# Fitting a nanobody to a bacterial nucleotidyl transferase domain

A phenylalanine on one of the target's helices meets two loops of a nanobody at once, offering its ring to an isoleucine from one and a phenylalanine from the other. The target is a polymerase nucleotidyl transferase domain-containing protein from Bacillales. All structures and outcomes here come from a prediction model, and real binding may differ.

Target sequence: MEPEHIDFFIFGSYLYSVNPNDVDLIVIYDSHIYNGTNIFYECFKLINLIEETLGLPVDVTYLSIDEEIETQFVKIVEAKSINDIFNIGINHCK

Starting nanobody: QVQLVESGGGLVQAGGSLRLSCAASGFTVSDYIMAWFRRAPGKEREFVAAITRRGGSTYYTDSVKGRFTISRDHAKNTVSLQMNSLRPEDTAVYYCARFPGPYDGGSGGAEIYWGQGTRVTVSA

Predicted structure:
Amino acid sequence: MEPEHIDFFIFGSYLYSVNPNDVDLIVIYDSHIYNGTNIFYECFKLINLIEETLGLPVDVTYLSIDEEIETQFVKIVEAKSINDIFNIGINHCK
Amino acid sequence: QVQLVESGGGLVQAGGSLRLSCAASGFTVSDYIMAWFRRAPGKEREFVAAITRRGGSTYYTDSVKGRFTISRDHAKNTVSLQMNSLRPEDTAVYYCARFPGPYDGGSGGAEIYWGQGTRVTVSA
């Protein structure tokens, strides 16, 4: 299964503080492909890469696409796509 | 077992105030992103306010900024919504929500939990 159908966003103090203690990460996944349990195993390598790249521990919130549509959480917390923040591809960042 | 029980709704005149409370059990409110949503008659559920874990950053929809305040009480394990300067367009059923938390090997943190709601009616 490709990592397609999974999107990553950052919000909170990492974006808006000079001295963040952690990274607040949102993982949005397609519930037709993943569930709330297996999404963790699909993402752990990518989450570890994000921690290594940013040098901070990552707090993760997992939302299905339907839950994001219902809540509009990305908009609410003014989250930004990780690709937009660092100009990196989740699949192959350097 | 996760439960969210809202209280404090009722009938109030425009310009008045209400304080909603969300009592949580089965988890610690400060470990999760907690939020209030509302559903007005004939409309979709919409975001009202959220408070993030630990540091307690708050977010509000534009129409309630300056009038509503979300807070939590660690000792009582509750989240509250103080609603001031109420308007008829604030009339809705208000729902407490717990956003999913970090995966912990079980199913308890993997989904949004919704309360049953408390009705707020603001008369002109």

Numbering runs sequentially along each chain, without an antibody scheme. That helical phenylalanine is the target's F73, part of a largely hydrophobic surface with L63, T71, I76 and V77. The site also includes a strand from D59 to L63 and a patch around G36, T37 and F40. Each design is made from the running best and compared with it.

1. What does P102Y do in the nanobody's CDR3? Prediction: affinity is about unchanged. Proline only grazes the target's V60, and the much larger tyrosine does no more. The starting design remains the running best.

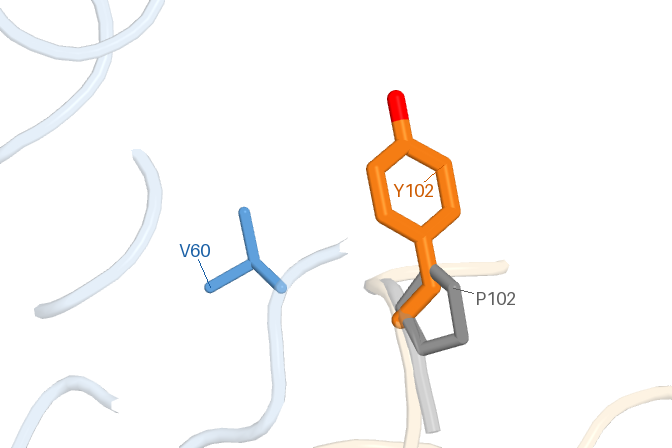
P102Y beside target V60, with the old side chain in gray, the new one in orange and the target in blue. These views use one predicted model apiece and draw its polar contacts as dashes; the description keeps to bonds found in a majority of the models.

2. How does Y103D, one position along, fare? Prediction: affinity holds level. Tyrosine rests against the target's T37 and F40, whereas aspartate finds no lasting partner. That packing seems dispensable here, but removing it gains nothing, so tyrosine stays.

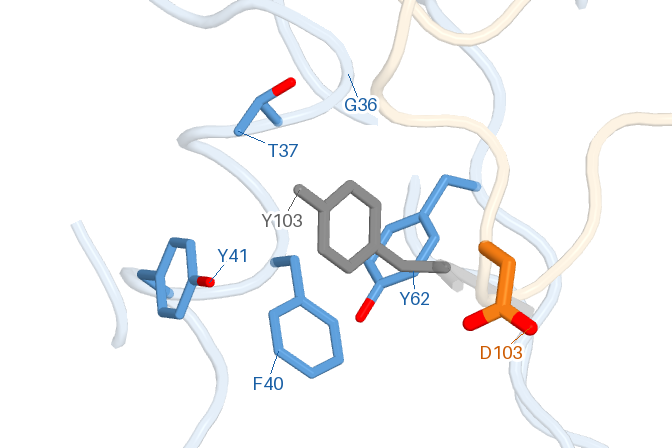
Y103D with target G36, T37, F40, Y41 and Y62.

3. What happens with P100G in CDR3? Prediction: affinity rises, and this becomes the running best. Proline's packing against the target's Y62 and L63 gives way to a hydrogen bond from the glycine backbone to target E67. Binder G101 also gains a backbone-to-backbone hydrogen bond with Y62, and binder Y103 settles against that same residue. Removing the rigid ring probably lets the loop pair with the target strand.

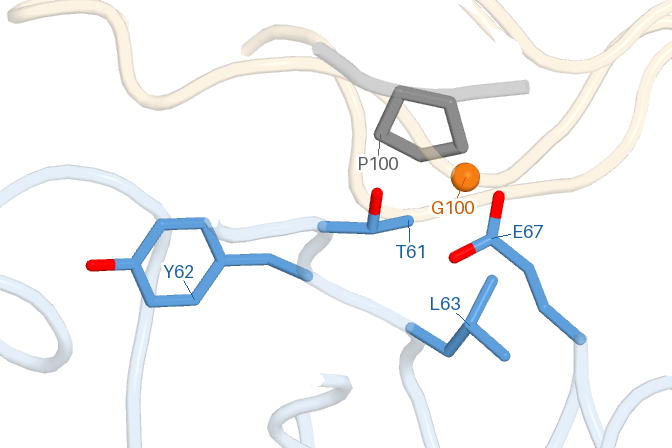
P100G with target T61, Y62, L63 and E67.

4. What does P102Y do with glycine now at 100? Prediction: affinity rises, and the mutation is kept. Proline brushed the target's Y62 and tyrosine only brushes F40, so the benefit seems indirect. Binder G100 takes over the backbone bond to Y62 from G101, while binder R53 and F99 gain packing against target D59 and T61, respectively. Binder Y59 lets go of I76, and Y103 of Y62. A mutation that was neutral can matter once its neighbors change.

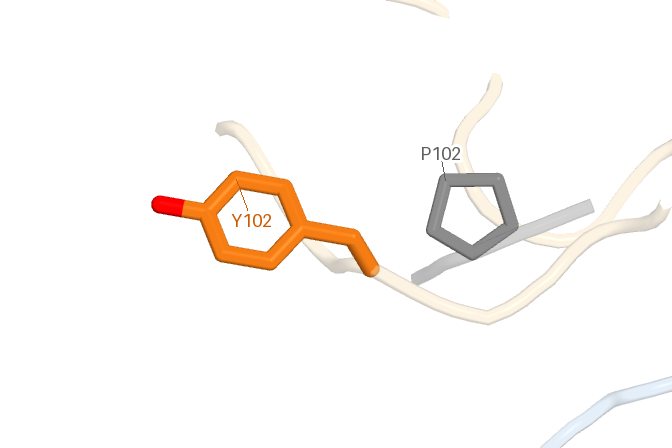
P102Y, with no target residue near enough to draw.

5. What comes of D31N+G100P+Y102P, spanning CDR1 and CDR3? Prediction: affinity falls sharply. Binder position 31 has no stable contact either way. Proline at 100 trades the backbone bond with the target's Y62 for packing against Y62 and L63, and binder F99 loses target T61. Undoing both earlier gains is the likely cause, though D31N is not tested alone.

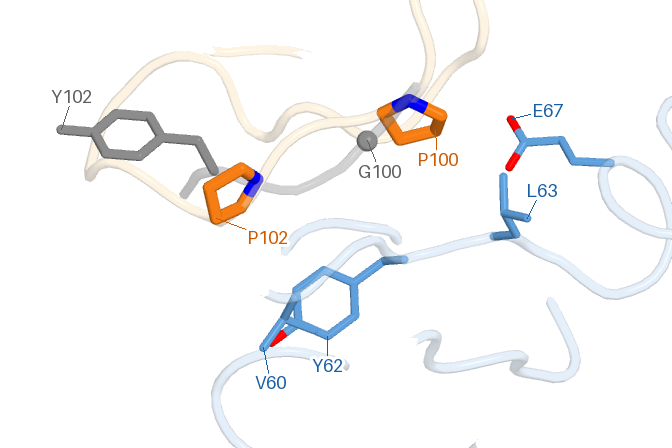
G100P and Y102P with target V60, Y62, L63 and E67.

6. How about R53D+G100A+G101D, in CDR2 and CDR3? Prediction: affinity falls. Binder R53 lay against the target's D59 and hydrogen-bonded to the V60 backbone; aspartate instead puts negative charge near target D24 and D59. A100 keeps the bond to Y62, D101 makes only slight contact, and binder Y102 even gains packing and a backbone bond. Repulsion is a plausible cause, but the three mutations cannot be separated.

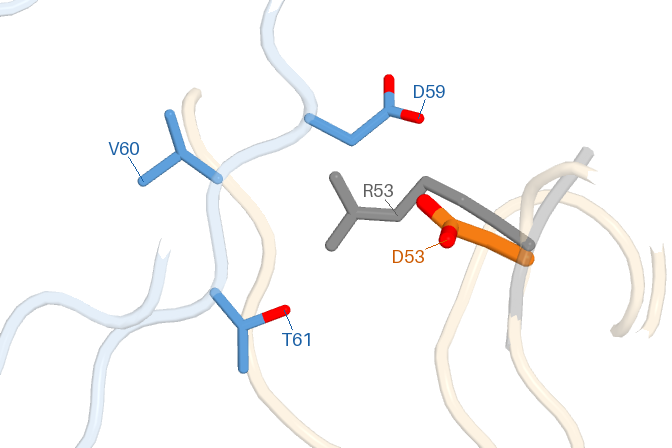
R53D with target D59, V60 and T61.

7. What is the effect of A110N in CDR3? Prediction: affinity stays about the same. Alanine sits against the target's G36, F40 and Y62. Asparagine adds a hydrogen bond to the G36 backbone but gives up F40, where binder Y102 also replaces Y103. Gains and losses appear to cancel, and design 4 remains the running best.

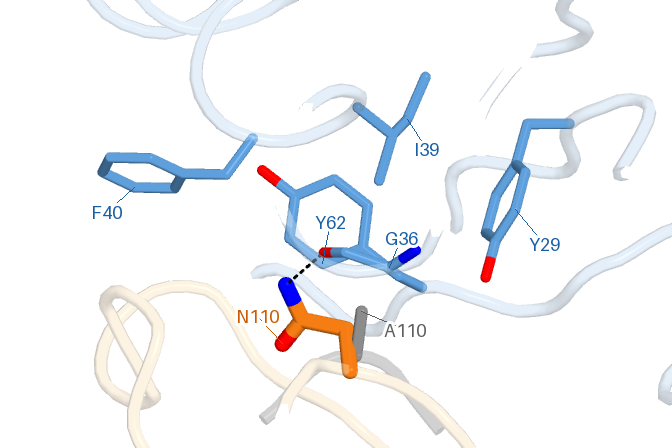
A110N with target Y29, G36, I39, F40 and Y62.

8. Where does I33L+Y103S+E111P, in CDR1 and CDR3, lead? Prediction: a fall in affinity. Leucine keeps the target's F73 but loses T61, serine keeps F40 but loses T37, and position 111 still only skims E67. Binder R53 loses its bond to target V60, and F99 its packing against T71. Several small losses may add up, with no single mutation clearly responsible.

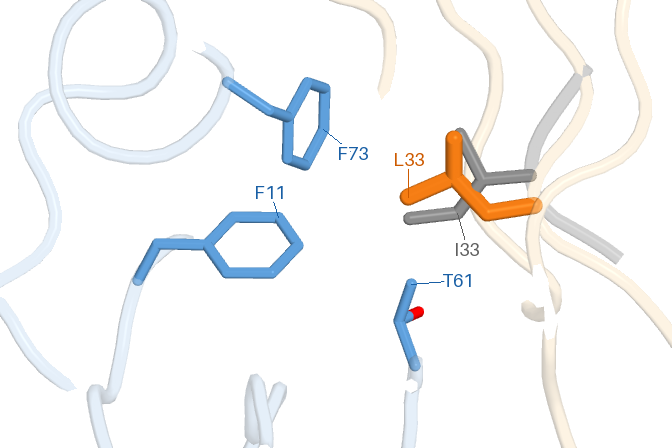
I33L with target F11, T61 and F73.

9. What does G101V do in CDR3? Prediction: affinity falls. Glycine lightly touches the target's V60, T61 and Y62, while valine grazes only Y62. Elsewhere, binder T52 comes off target F11, and A110 off F40. A branched side chain may restrict the loop's shape while adding no useful packing.

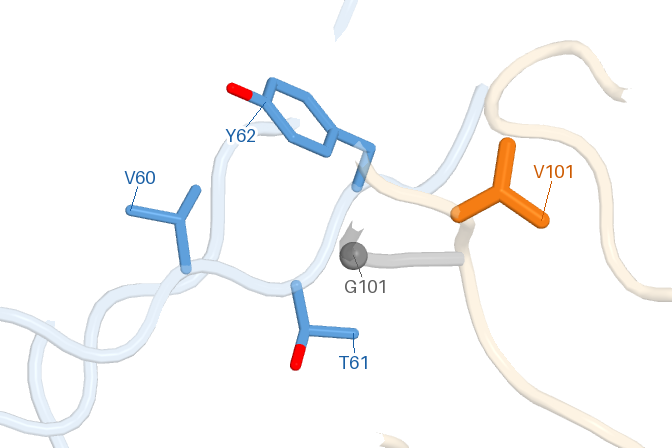
G101V with target V60, T61 and Y62.

10. How does G100P+Y102P+G105Y, all in CDR3, turn out? Prediction: a steep fall in affinity. Binder position 105, previously without a steady partner, now places a ring against the target's F40. But with both prolines back, the backbone bond to Y62 disappears, as in design 5. The added aromatic contact apparently cannot compensate.

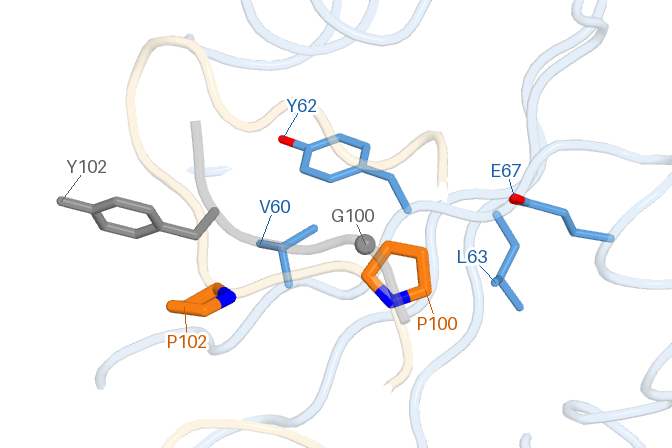
G100P and Y102P with target V60, Y62, L63 and E67.

11. What follows from R53L+G100S+A110K, in CDR2 and CDR3? Prediction: affinity falls. Leucine still meets the target's D59, but lacks arginine's positive charge and its hydrogen bond to V60. Serine preserves the backbone bond to Y62. Lysine turns alanine's packing against G36, F40 and Y62 into a few glancing contacts. Any of the three could contribute.

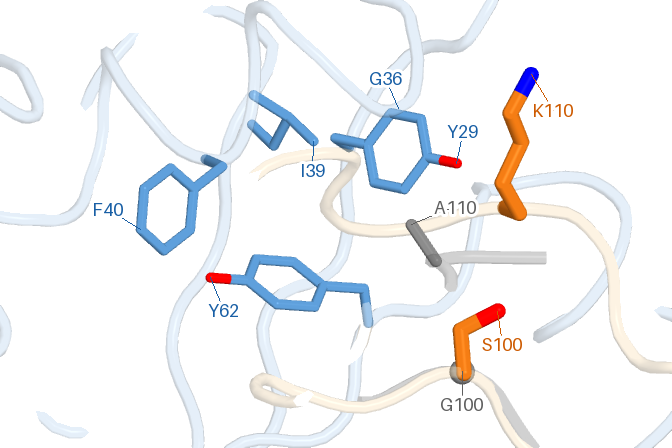
A110K and G100S with target Y29, G36, I39, F40 and Y62.

12. What about I112R, near the end of CDR3? Prediction: affinity falls a long way. Isoleucine lies against the target's L63 and E67, with its backbone hydrogen-bonded to E67. Arginine retains only the E67 packing, the nanobody shifts on the target, and binder G100 loses its bond to Y62. Although a nearby glutamate might seem to invite a positive charge, hydrophobic fit appears to matter more.

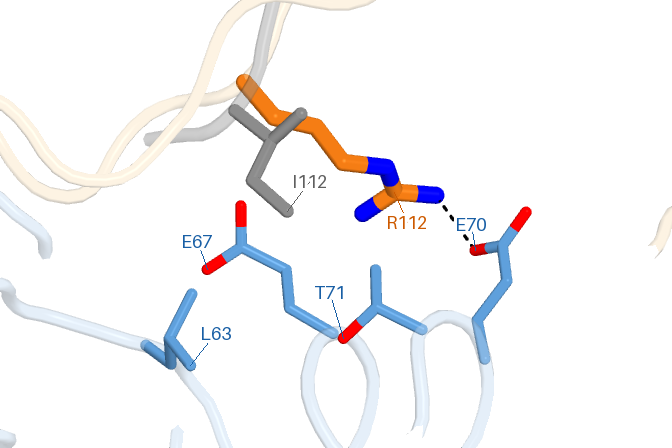
I112R with target L63, E67, E70 and T71.

13. How does G100T fare in CDR3? Prediction: affinity falls. Threonine keeps the backbone bond to the target's Y62 and adds packing against F40, while binder A110 gains a backbone bond to G36. Only the contact between binder T52 and target F11 is lost, so the contacts do not readily explain the result.

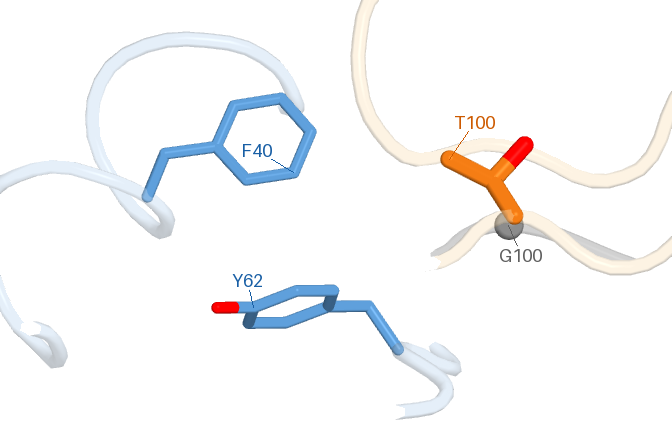
G100T with target F40 and Y62.

14. What does I33L+A110N+E111Y do across CDR1 and CDR3? Prediction: affinity rises, making this the running best. N110 gives up the target's F40 but pairs backbone to backbone with G36. Where glutamate merely skimmed E67, Y111 rests on G36 and hydrogen-bonds to its backbone. L33 keeps F73 and loses T61, and binder R53 loses its bond to V60. The double hold on G36 may explain the gain, but all that is isolated is that A110N alone was not enough.

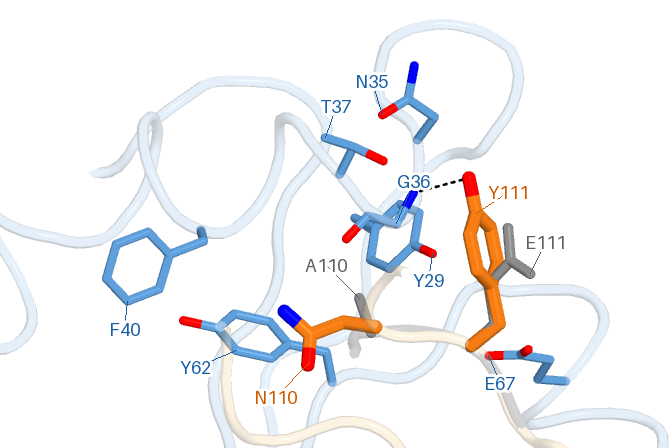
A110N and E111Y with target Y29, N35, G36, T37, F40, Y62 and E67.

15. What happens with N110W in CDR3? Prediction: affinity falls. Tryptophan still lies against the target's G36 and Y62, but the backbone bond to G36 goes, along with binder Y111's bond and packing there. The bulky ring probably keeps this stretch from seating closely.

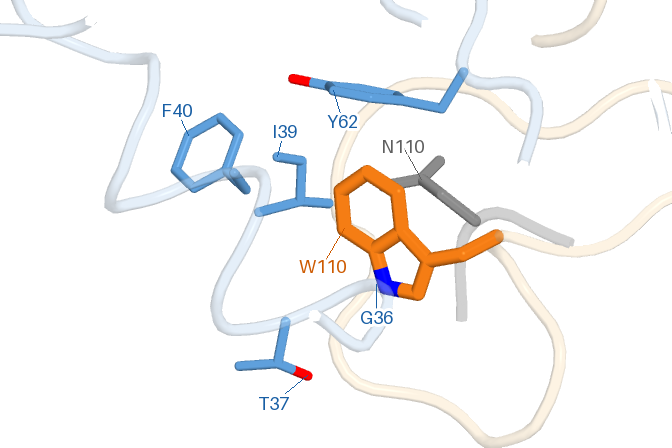
N110W with target G36, T37, I39, F40 and Y62.

16. What is the result of G100N in CDR3? Prediction: a fall in affinity. Asparagine keeps the backbone bond to the target's Y62, leans on that residue and adds a hydrogen bond to the G36 backbone, while binder N110 loses its Y62 packing. As with threonine, extra contacts do not help, suggesting that glycine's small size or backbone freedom is what counts.

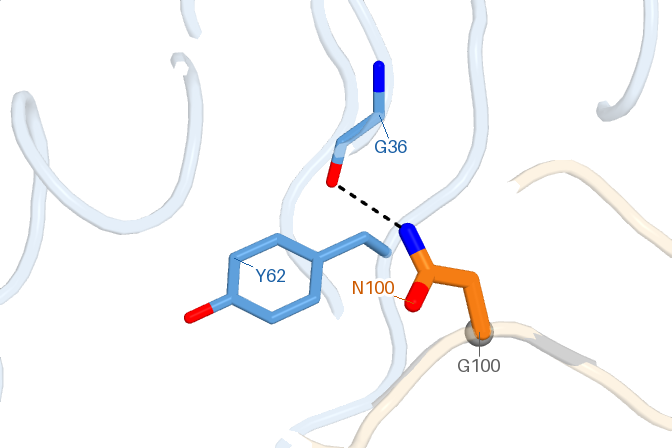
G100N with target G36 and Y62.

The best overall is design 14, which carries I33L+P100G+P102Y+A110N+E111Y. Its predicted affinity is far above that of the starting nanobody, and its interface is modelled with moderate confidence.

Final nanobody: QVQLVESGGGLVQAGGSLRLSCAASGFTVSDYLMAWFRRAPGKEREFVAAITRRGGSTYYTDSVKGRFTISRDHAKNTVSLQMNSLRPEDTAVYYCARFGGYYDGGSGGNYIYWGQGTRVTVSA

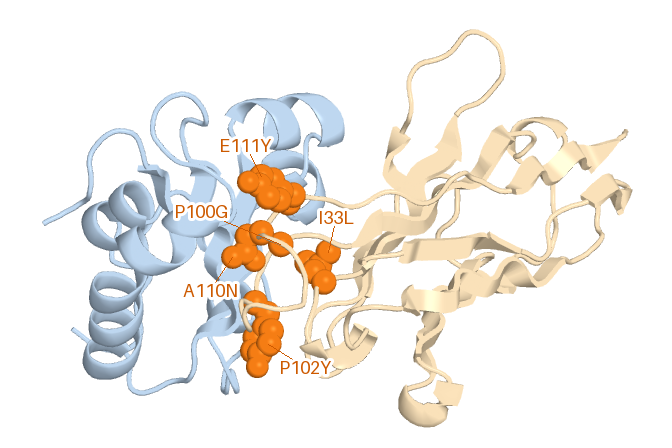
The final complex, with the target in pale blue, the binder in pale orange and the side chains that differ from the start as orange spheres.

What does this target want? The predictions favor a CDR3 that hydrogen-bonds to the target's backbone at Y62 and G36. At the strand, that means glycines at binder positions 100 and 101, with a tyrosine at 102 that helps once G100 is present. At G36, it means the modest, polar N110 together with aromatic Y111.

Around these bonds, the favored design has hydrophobic side chains: binder I112 against target L63 and E67, F99 across T61, L63, T71 and F73, and L33 on F73. Binder R53 and R54 answer the target's D59 with positive charge, as R45 does for E70. Binder F37 and W114 cover T71, F47 covers I76, and Y59 meets F11 and V77, although these aromatics, like F99, R45 and R54, were never varied.

The predictions argue against proline at 100, even a small polar side chain there, valine at 101, tryptophan at 110 and especially arginine at 112. An acid at 53 and lysine at 110 also look unfavorable, though each was tried only alongside other mutations.